# A minibinder on the helices of MED217_11849

The binder covers a largely nonpolar, methionine-rich surface on the nucleoid-associated protein MED217_11849 from Leeuwenhoekiella. Helical stretches from both ends of the target chain form this site, together with a C-terminal loop.

Target sequence: MFGDMMGMMGKIKEAQQKAEDTKKRLESVYIDEKSSDGLIEVSVSVAGQVKKVDFKDELLEDKEQLEDYLILTLNKALSRAKATYDQELAAVAKEGMPDIPGLDMFK

Starting minibinder, 72 residues: SQEERDRAFLRLYAELRQFVADARGDVERLPPDVGAGDRAVKVALFRALTAILAMIDRELPPVQRRLRRLRQ

Co-folded model of the target and the binder:
């Protein structure tokens, strides 16, 4: 009884730690996006930090075009980052928990 | 001894109740715009701790009865 309960609580603590470790790891995982014509490229972390914006000098000729390219490309990168982040944490929530009798009743 | 095991059970039970309360509070304090992944982790923790508590909850009355007899 006590050994089984302590074992399950230990695995829950490990899963909680794994979730925190996963969040830290995702700060260093990057997603790159480019515009279709290659004039701008951005890189964002899966945790949602913009790391790089790089664009060709010709975008400096048209401020509105630069602004539109930046918004579109960044939003696409950040959307992919958010989807990946949520998928990784959902996997930890599902697969990191120990097998607990009756757990399905608490969905 | 049986008394030692019963007192250890009471200590663990009290800790588990506190963990369930803390996990429930963590879920209730989540902002509405928190990410689905962050929510899933907090909810899973709360559900798992609650399931453990439910599993052992039936053992509390006999432990309490045995300890009361020792004090009489």

Binder helix 1 lies against target F2, M5 and M9. Helix 2 runs from a polar patch at target K23, Y85 and D86, past I12, to the loop bearing I100 and F106.

All structures and outcomes here are computed predictions, plausible but untested by experiment. Each variant is built on and compared with the reference, the best design so far.

## Along helix 2

Binder A54 only grazes target F106. Carrying A54S, the modelled complex appears about as stable as the reference. Serine rests more fully against the ring, but a small polar group probably gains little there. Alanine stays.

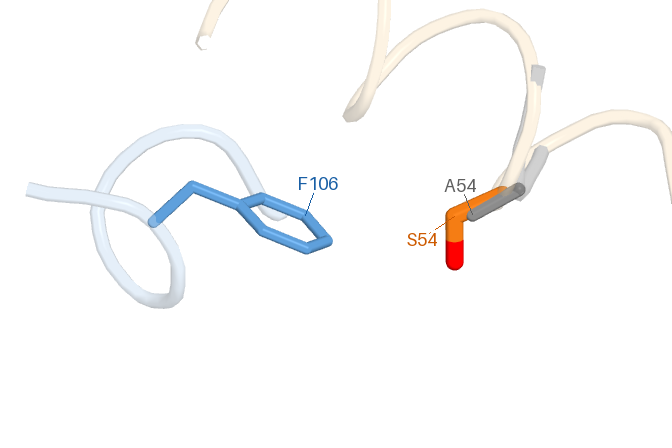
A54S beside target F106, with the old side chain gray, the new one orange and the target blue. Dashes in these pictures mark polar contacts in a single prediction; the description keeps to bonds found in a majority of the models.

Consider V41L, where valine sits against target A19 and L89. It leaves predicted binding essentially unchanged. Leucine also reaches target V92 and A93, while binder L45 loses target I12, so gains and losses may cancel. Valine is retained.

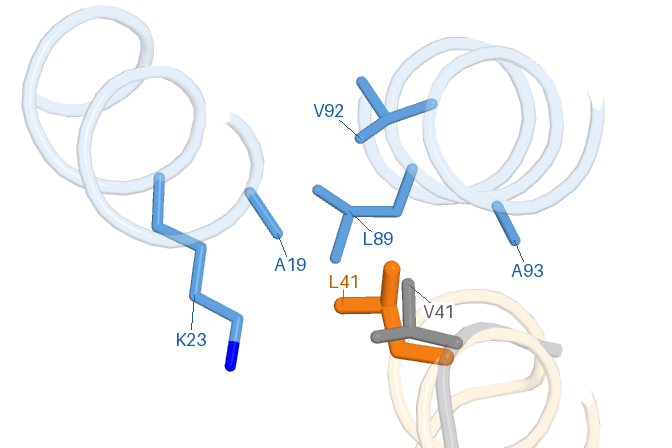
V41L among target A19, K23, L89, V92 and A93.

## The target's N-terminal methionines

In L12F/L45I, the outgoing leucines touch target M5 (from position 12) and target I12 and Q16 (from position 45). The pair yields a binder predicted to grip far more firmly, and it becomes the reference.

Binder F12 spreads across target F2, M5, M6 and M9, whereas I45 keeps leucine's partners. Aromatic rings pair well with flexible, polarizable methionines, which suggests an explanation, but neither substitution is tested alone and the credit belongs to the pair.

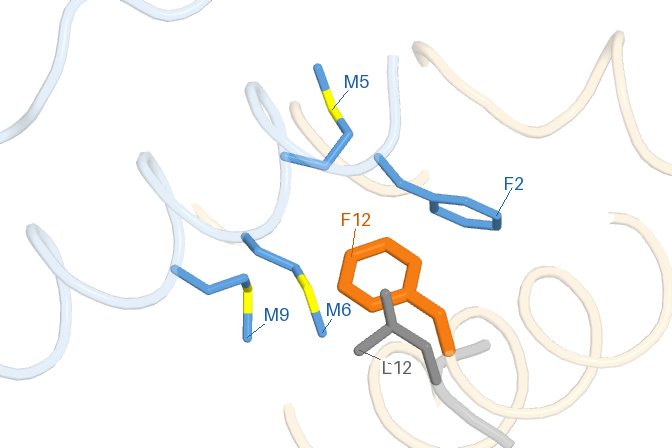
L12F with target F2, M5, M6 and M9.

I52L modifies a residue lying against target M8 and I100, and predicted affinity rises. Leucine gives up I100 and meets target M5, M8 and M9, while binder M55 regains M8. Since the two side chains are isomers, shape is the likely reason: branching farther from the backbone may suit the methionine cluster. I52L is carried forward.

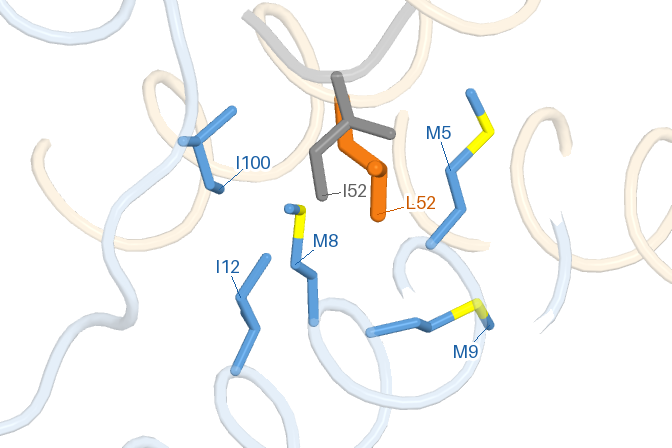
I52L with target M5, M8, M9, I12 and I100.

## The ends and middle of the helix 2 contact face

Binder A36 sits at the fringe of target K82 and D86. With A36R, the complex is predicted to be about as stable as the reference. Arginine merely brushes D86 and forms no salt bridge, so it is not kept.

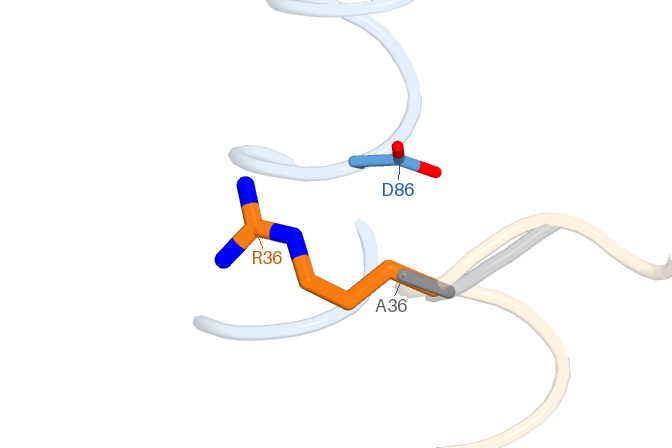
A36R near target D86.

Next comes I56M, at a residue touching target M5. It makes no appreciable difference to computed binding. Methionine adds target F2, but the cost of ordering a flexible chain may offset that contact. Isoleucine stays.

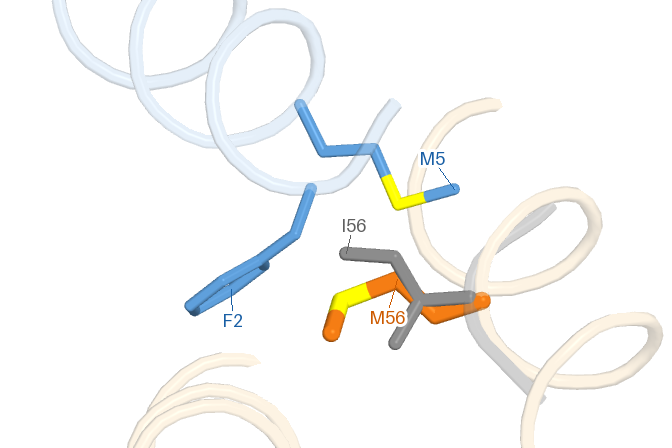
I56M with target F2 and M5.

L49S replaces a leucine resting on target I12. It yields a binder expected to hold the target more firmly, and serine joins the reference. Serine itself hardly reaches I12, but binder F19 and I45 now contact that residue, and I45 also meets target A15. Removing bulk plausibly lets these neighbors settle closer, so a substitution is best read together with its surroundings.

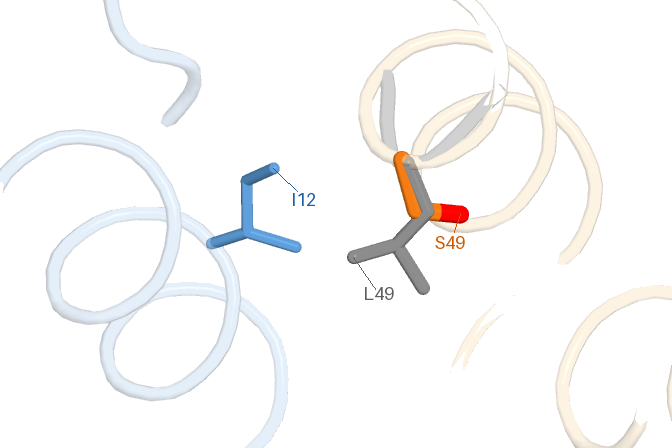
L49S beside target I12.

## The flank of helix 1

Binder E15 lies along target M9 and forms a salt bridge with target K13. When E15M is introduced, predicted affinity holds steady. Methionine preserves the M9 contact without the charge, suggesting that the bridge contributes little on balance. Glutamate remains.

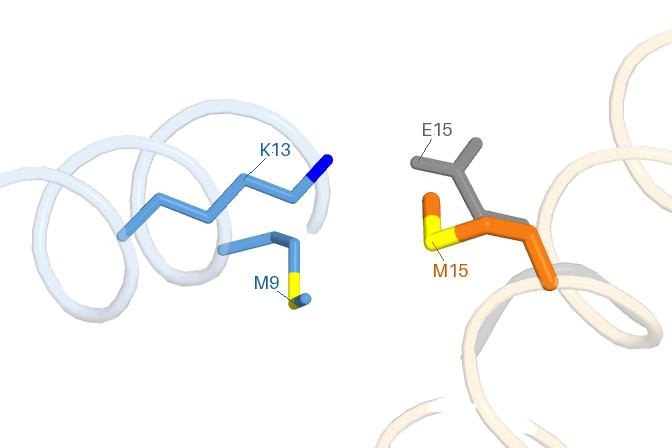
E15M with target M9 and K13.

Binder A8 touches target F2. Carrying A8L, the modelled complex seems as stable as the reference. The larger side chain finds no additional partner, and binder E15 loses target M9, so the bulk apparently buys nothing. Alanine is retained.

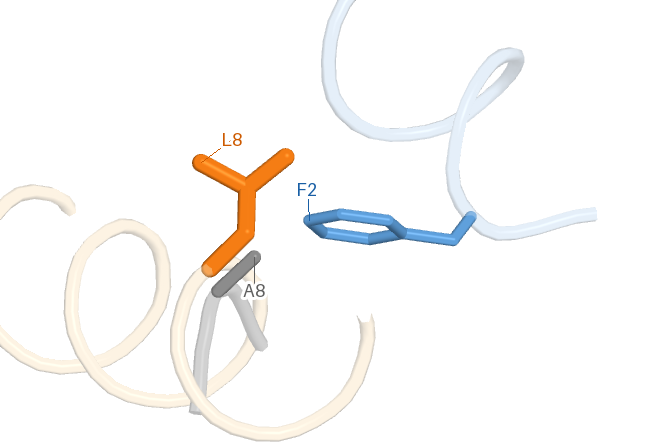
A8L beside target F2.

## The target's C-terminal helix and loop

Now take V41I, again replacing the valine against target A19 and L89. It neither helps nor hurts predicted binding. Like leucine, isoleucine extends to target V92 and A93 while binder position 45 loses a contact, here target A15. A similar trade may be at work, and valine stays.

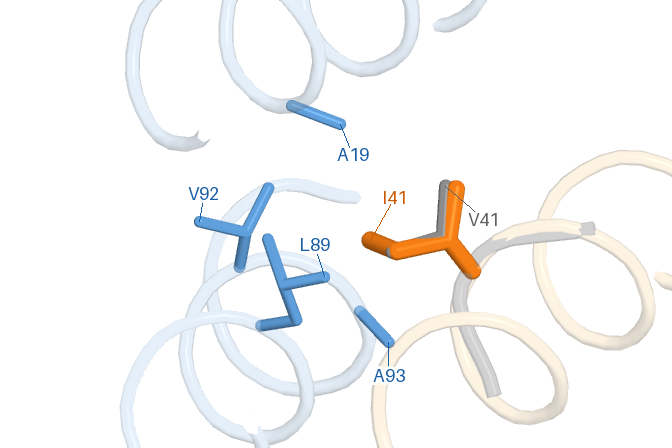
V41I among target A19, L89, V92 and A93.

Binder G37 makes a backbone hydrogen bond to target D86. G37V yields a binder predicted to grip less firmly than the reference. Valine touches target D86, L89 and A90, but the hydrogen bond disappears. Binder V41 also shifts from target A19 and L89 to A93, which binder A44 loses. A branched side chain probably wedges apart helices that glycine lets approach closely, and glycine is kept.

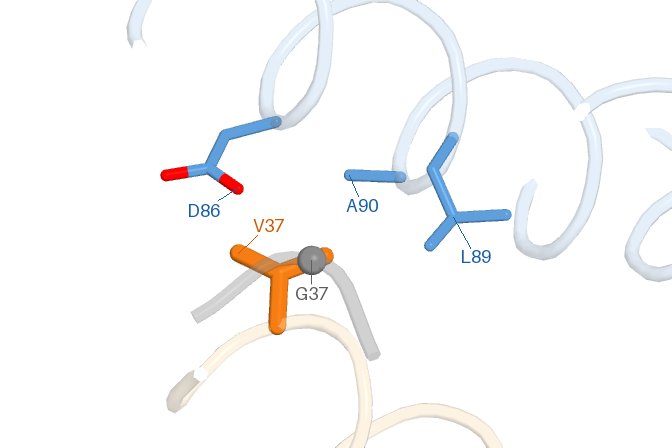
G37V with target D86, L89 and A90.

Through A51L, an alanine facing target L103 and F106 is enlarged, and computed affinity stays level. Leucine retains both partners and adds target G102, perhaps too modest a gain on a loop to matter. The reference is unchanged.

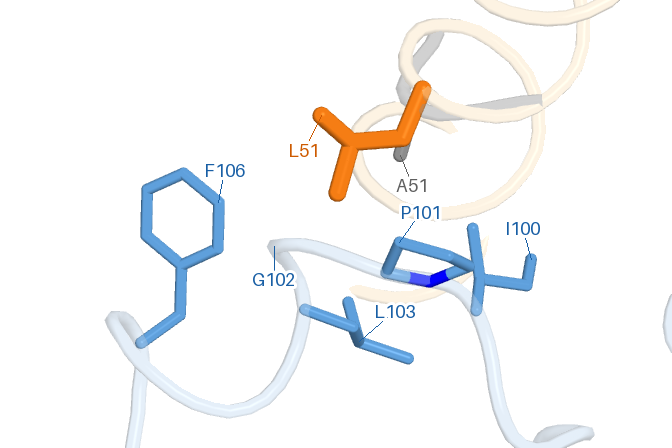
A51L with target I100, P101, G102, L103 and F106.

Binder A40 makes only glancing contact with target A93. With A40E, the predicted complex appears about as stable as before. Glutamate leans on target A90 and A93 without a salt bridge, while binder I45 loses target I12, A15 and M97, possibly cancelling any benefit. Alanine remains.

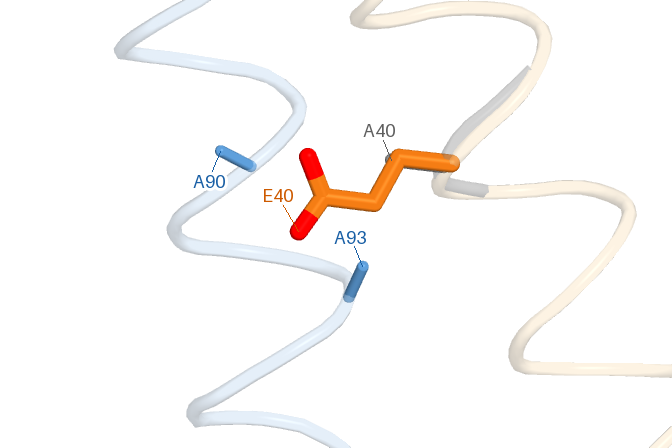
A40E near target A90 and A93.

## Around target I12 and the nearby loop

Turn to A48Y, where alanine contacts target I12. It leaves modelled binding much the same. Tyrosine keeps I12 and reaches target M97, P98, I100 and L103, while binder I45 loses M97. The contacts do not readily explain why so much added surface brings no gain. Tyrosine is not adopted.

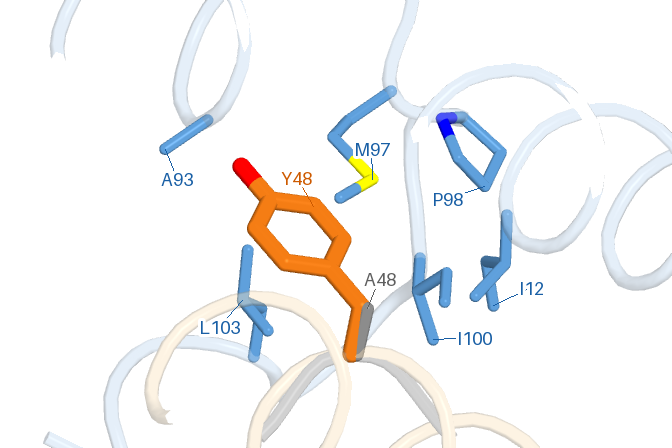
A48Y with target I12, A93, M97, P98, I100 and L103.

Binder I45 nestles among target I12, A15, Q16 and M97. I45M gives a binder expected to grip just as firmly. Methionine keeps all but I12, suggesting some tolerance for different nonpolar shapes. Isoleucine stays.

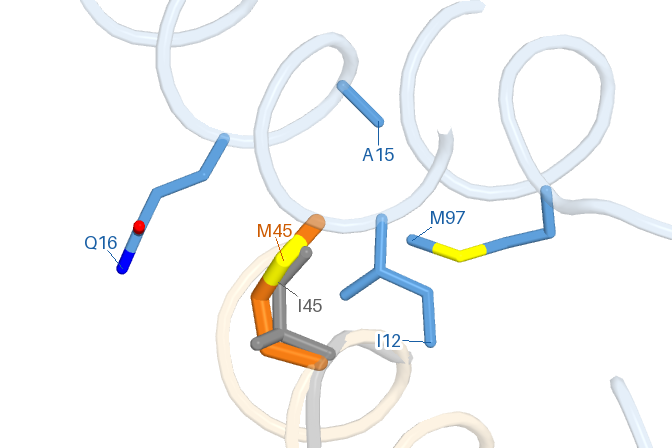
I45M among target I12, A15, Q16 and M97.

F19Y modifies a ring spanning target M9, I12, K13 and Q16, and predicted affinity holds steady. Tyrosine hydrogen-bonds to Q16, but binder I45 loses target I12, A15 and M97. The new bond may only repay those losses and the cost of taking a hydroxyl out of water. Phenylalanine is retained.

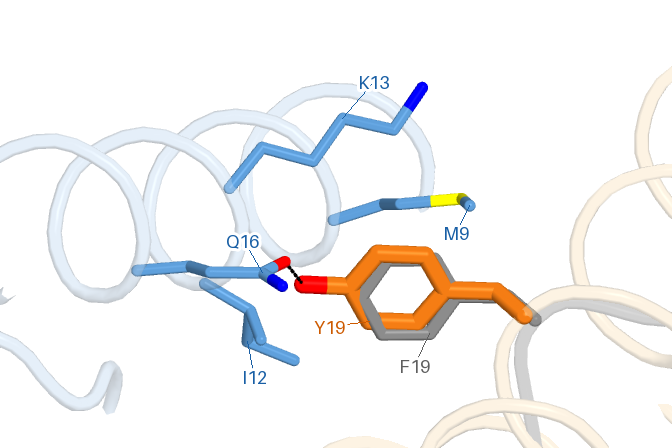
F19Y with target M9, I12, K13 and Q16.

A48W again replaces the alanine against target I12. Carrying it, the modelled complex appears less stable than the reference. Tryptophan touches target I12, A93 and M97 but lacks tyrosine's contacts with P98, I100 and L103. Since tyrosine is tolerated, the difficulty is probably the broader indole's fit rather than aromatic character. Alanine stays.

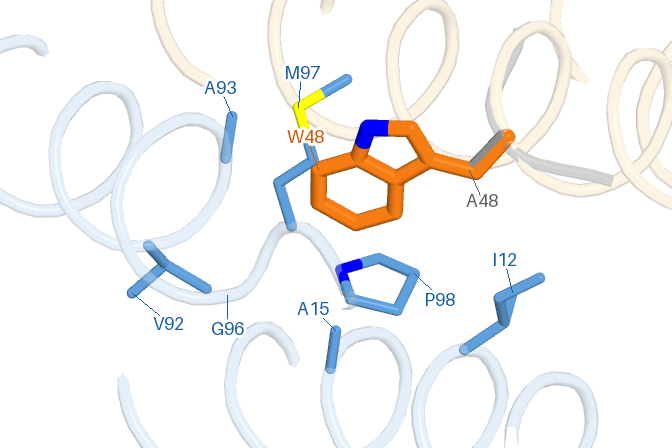
A48W with target I12, A15, V92, A93, G96, M97 and P98.

Consider R47E/M55R. Binder R47 hydrogen-bonds to the backbone of target F106 and lies against both F106 and the like-charged K107, while binder M55 touches target M5, M8 and P101. Together the substitutions leave predicted binding about the same. E47 keeps only its packing against F106, and R55 loses M8. Relief of charge repulsion might balance the lost contacts, though the effects cannot be separated. Neither is kept.

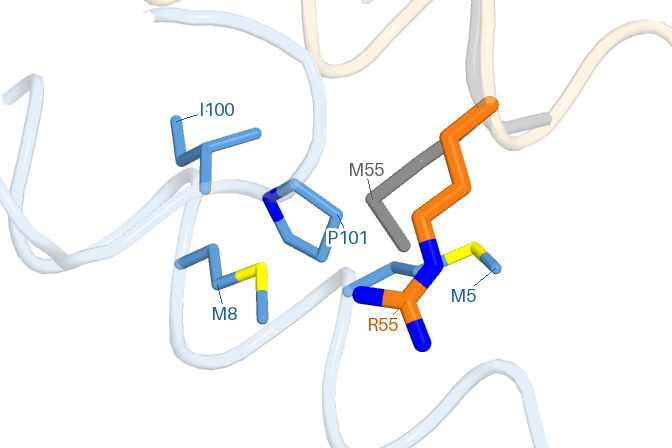
M55R with target M5, M8, I100 and P101.

## The whole interface

The best design carries L12F/L45I/L49S/I52L. It is predicted to bind far better than the start, and its interface is modelled with confidence.

Final sequence: SQEERDRAFLRFYAELRQFVADARGDVERLPPDVGAGDRAVKVAIFRASTALLAMIDRELPPVQRRLRRLRQ

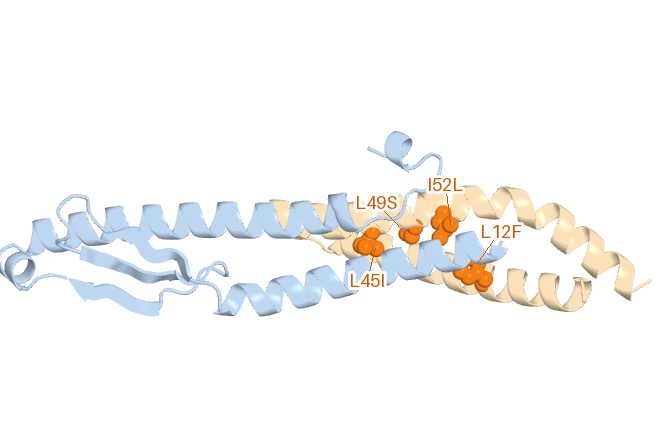
The final complex, with the target pale blue, the binder pale orange and side chains that differ from the start as orange spheres.

The predictions favor well-shaped nonpolar side chains against the target's N-terminal helix. Binder F12 and L52 cover the methionine cluster, although the evidence for F12 comes only in combination with I45. Around target I12, they favor an aromatic ring at binder position 19, a medium-sized hydrophobic residue at 45 and a small serine in place of leucine at 49.

At the polar patch, the favored design keeps G37 for its backbone hydrogen bond to target D86. It also keeps D38, never varied here, which forms a salt bridge with target K23 and a hydrogen bond with Y85. Binder V41 and A44 supply nonpolar contact nearby, and R47, T50, A51 and M55 cover the target's loop.

The predictions argue against valine at binder position 37 and tryptophan at 48. The larger side chains tried at 8, 36, 40, 41 and 51 are tolerated but bring no computed gain, so close fit appears to matter more on this surface than added bulk.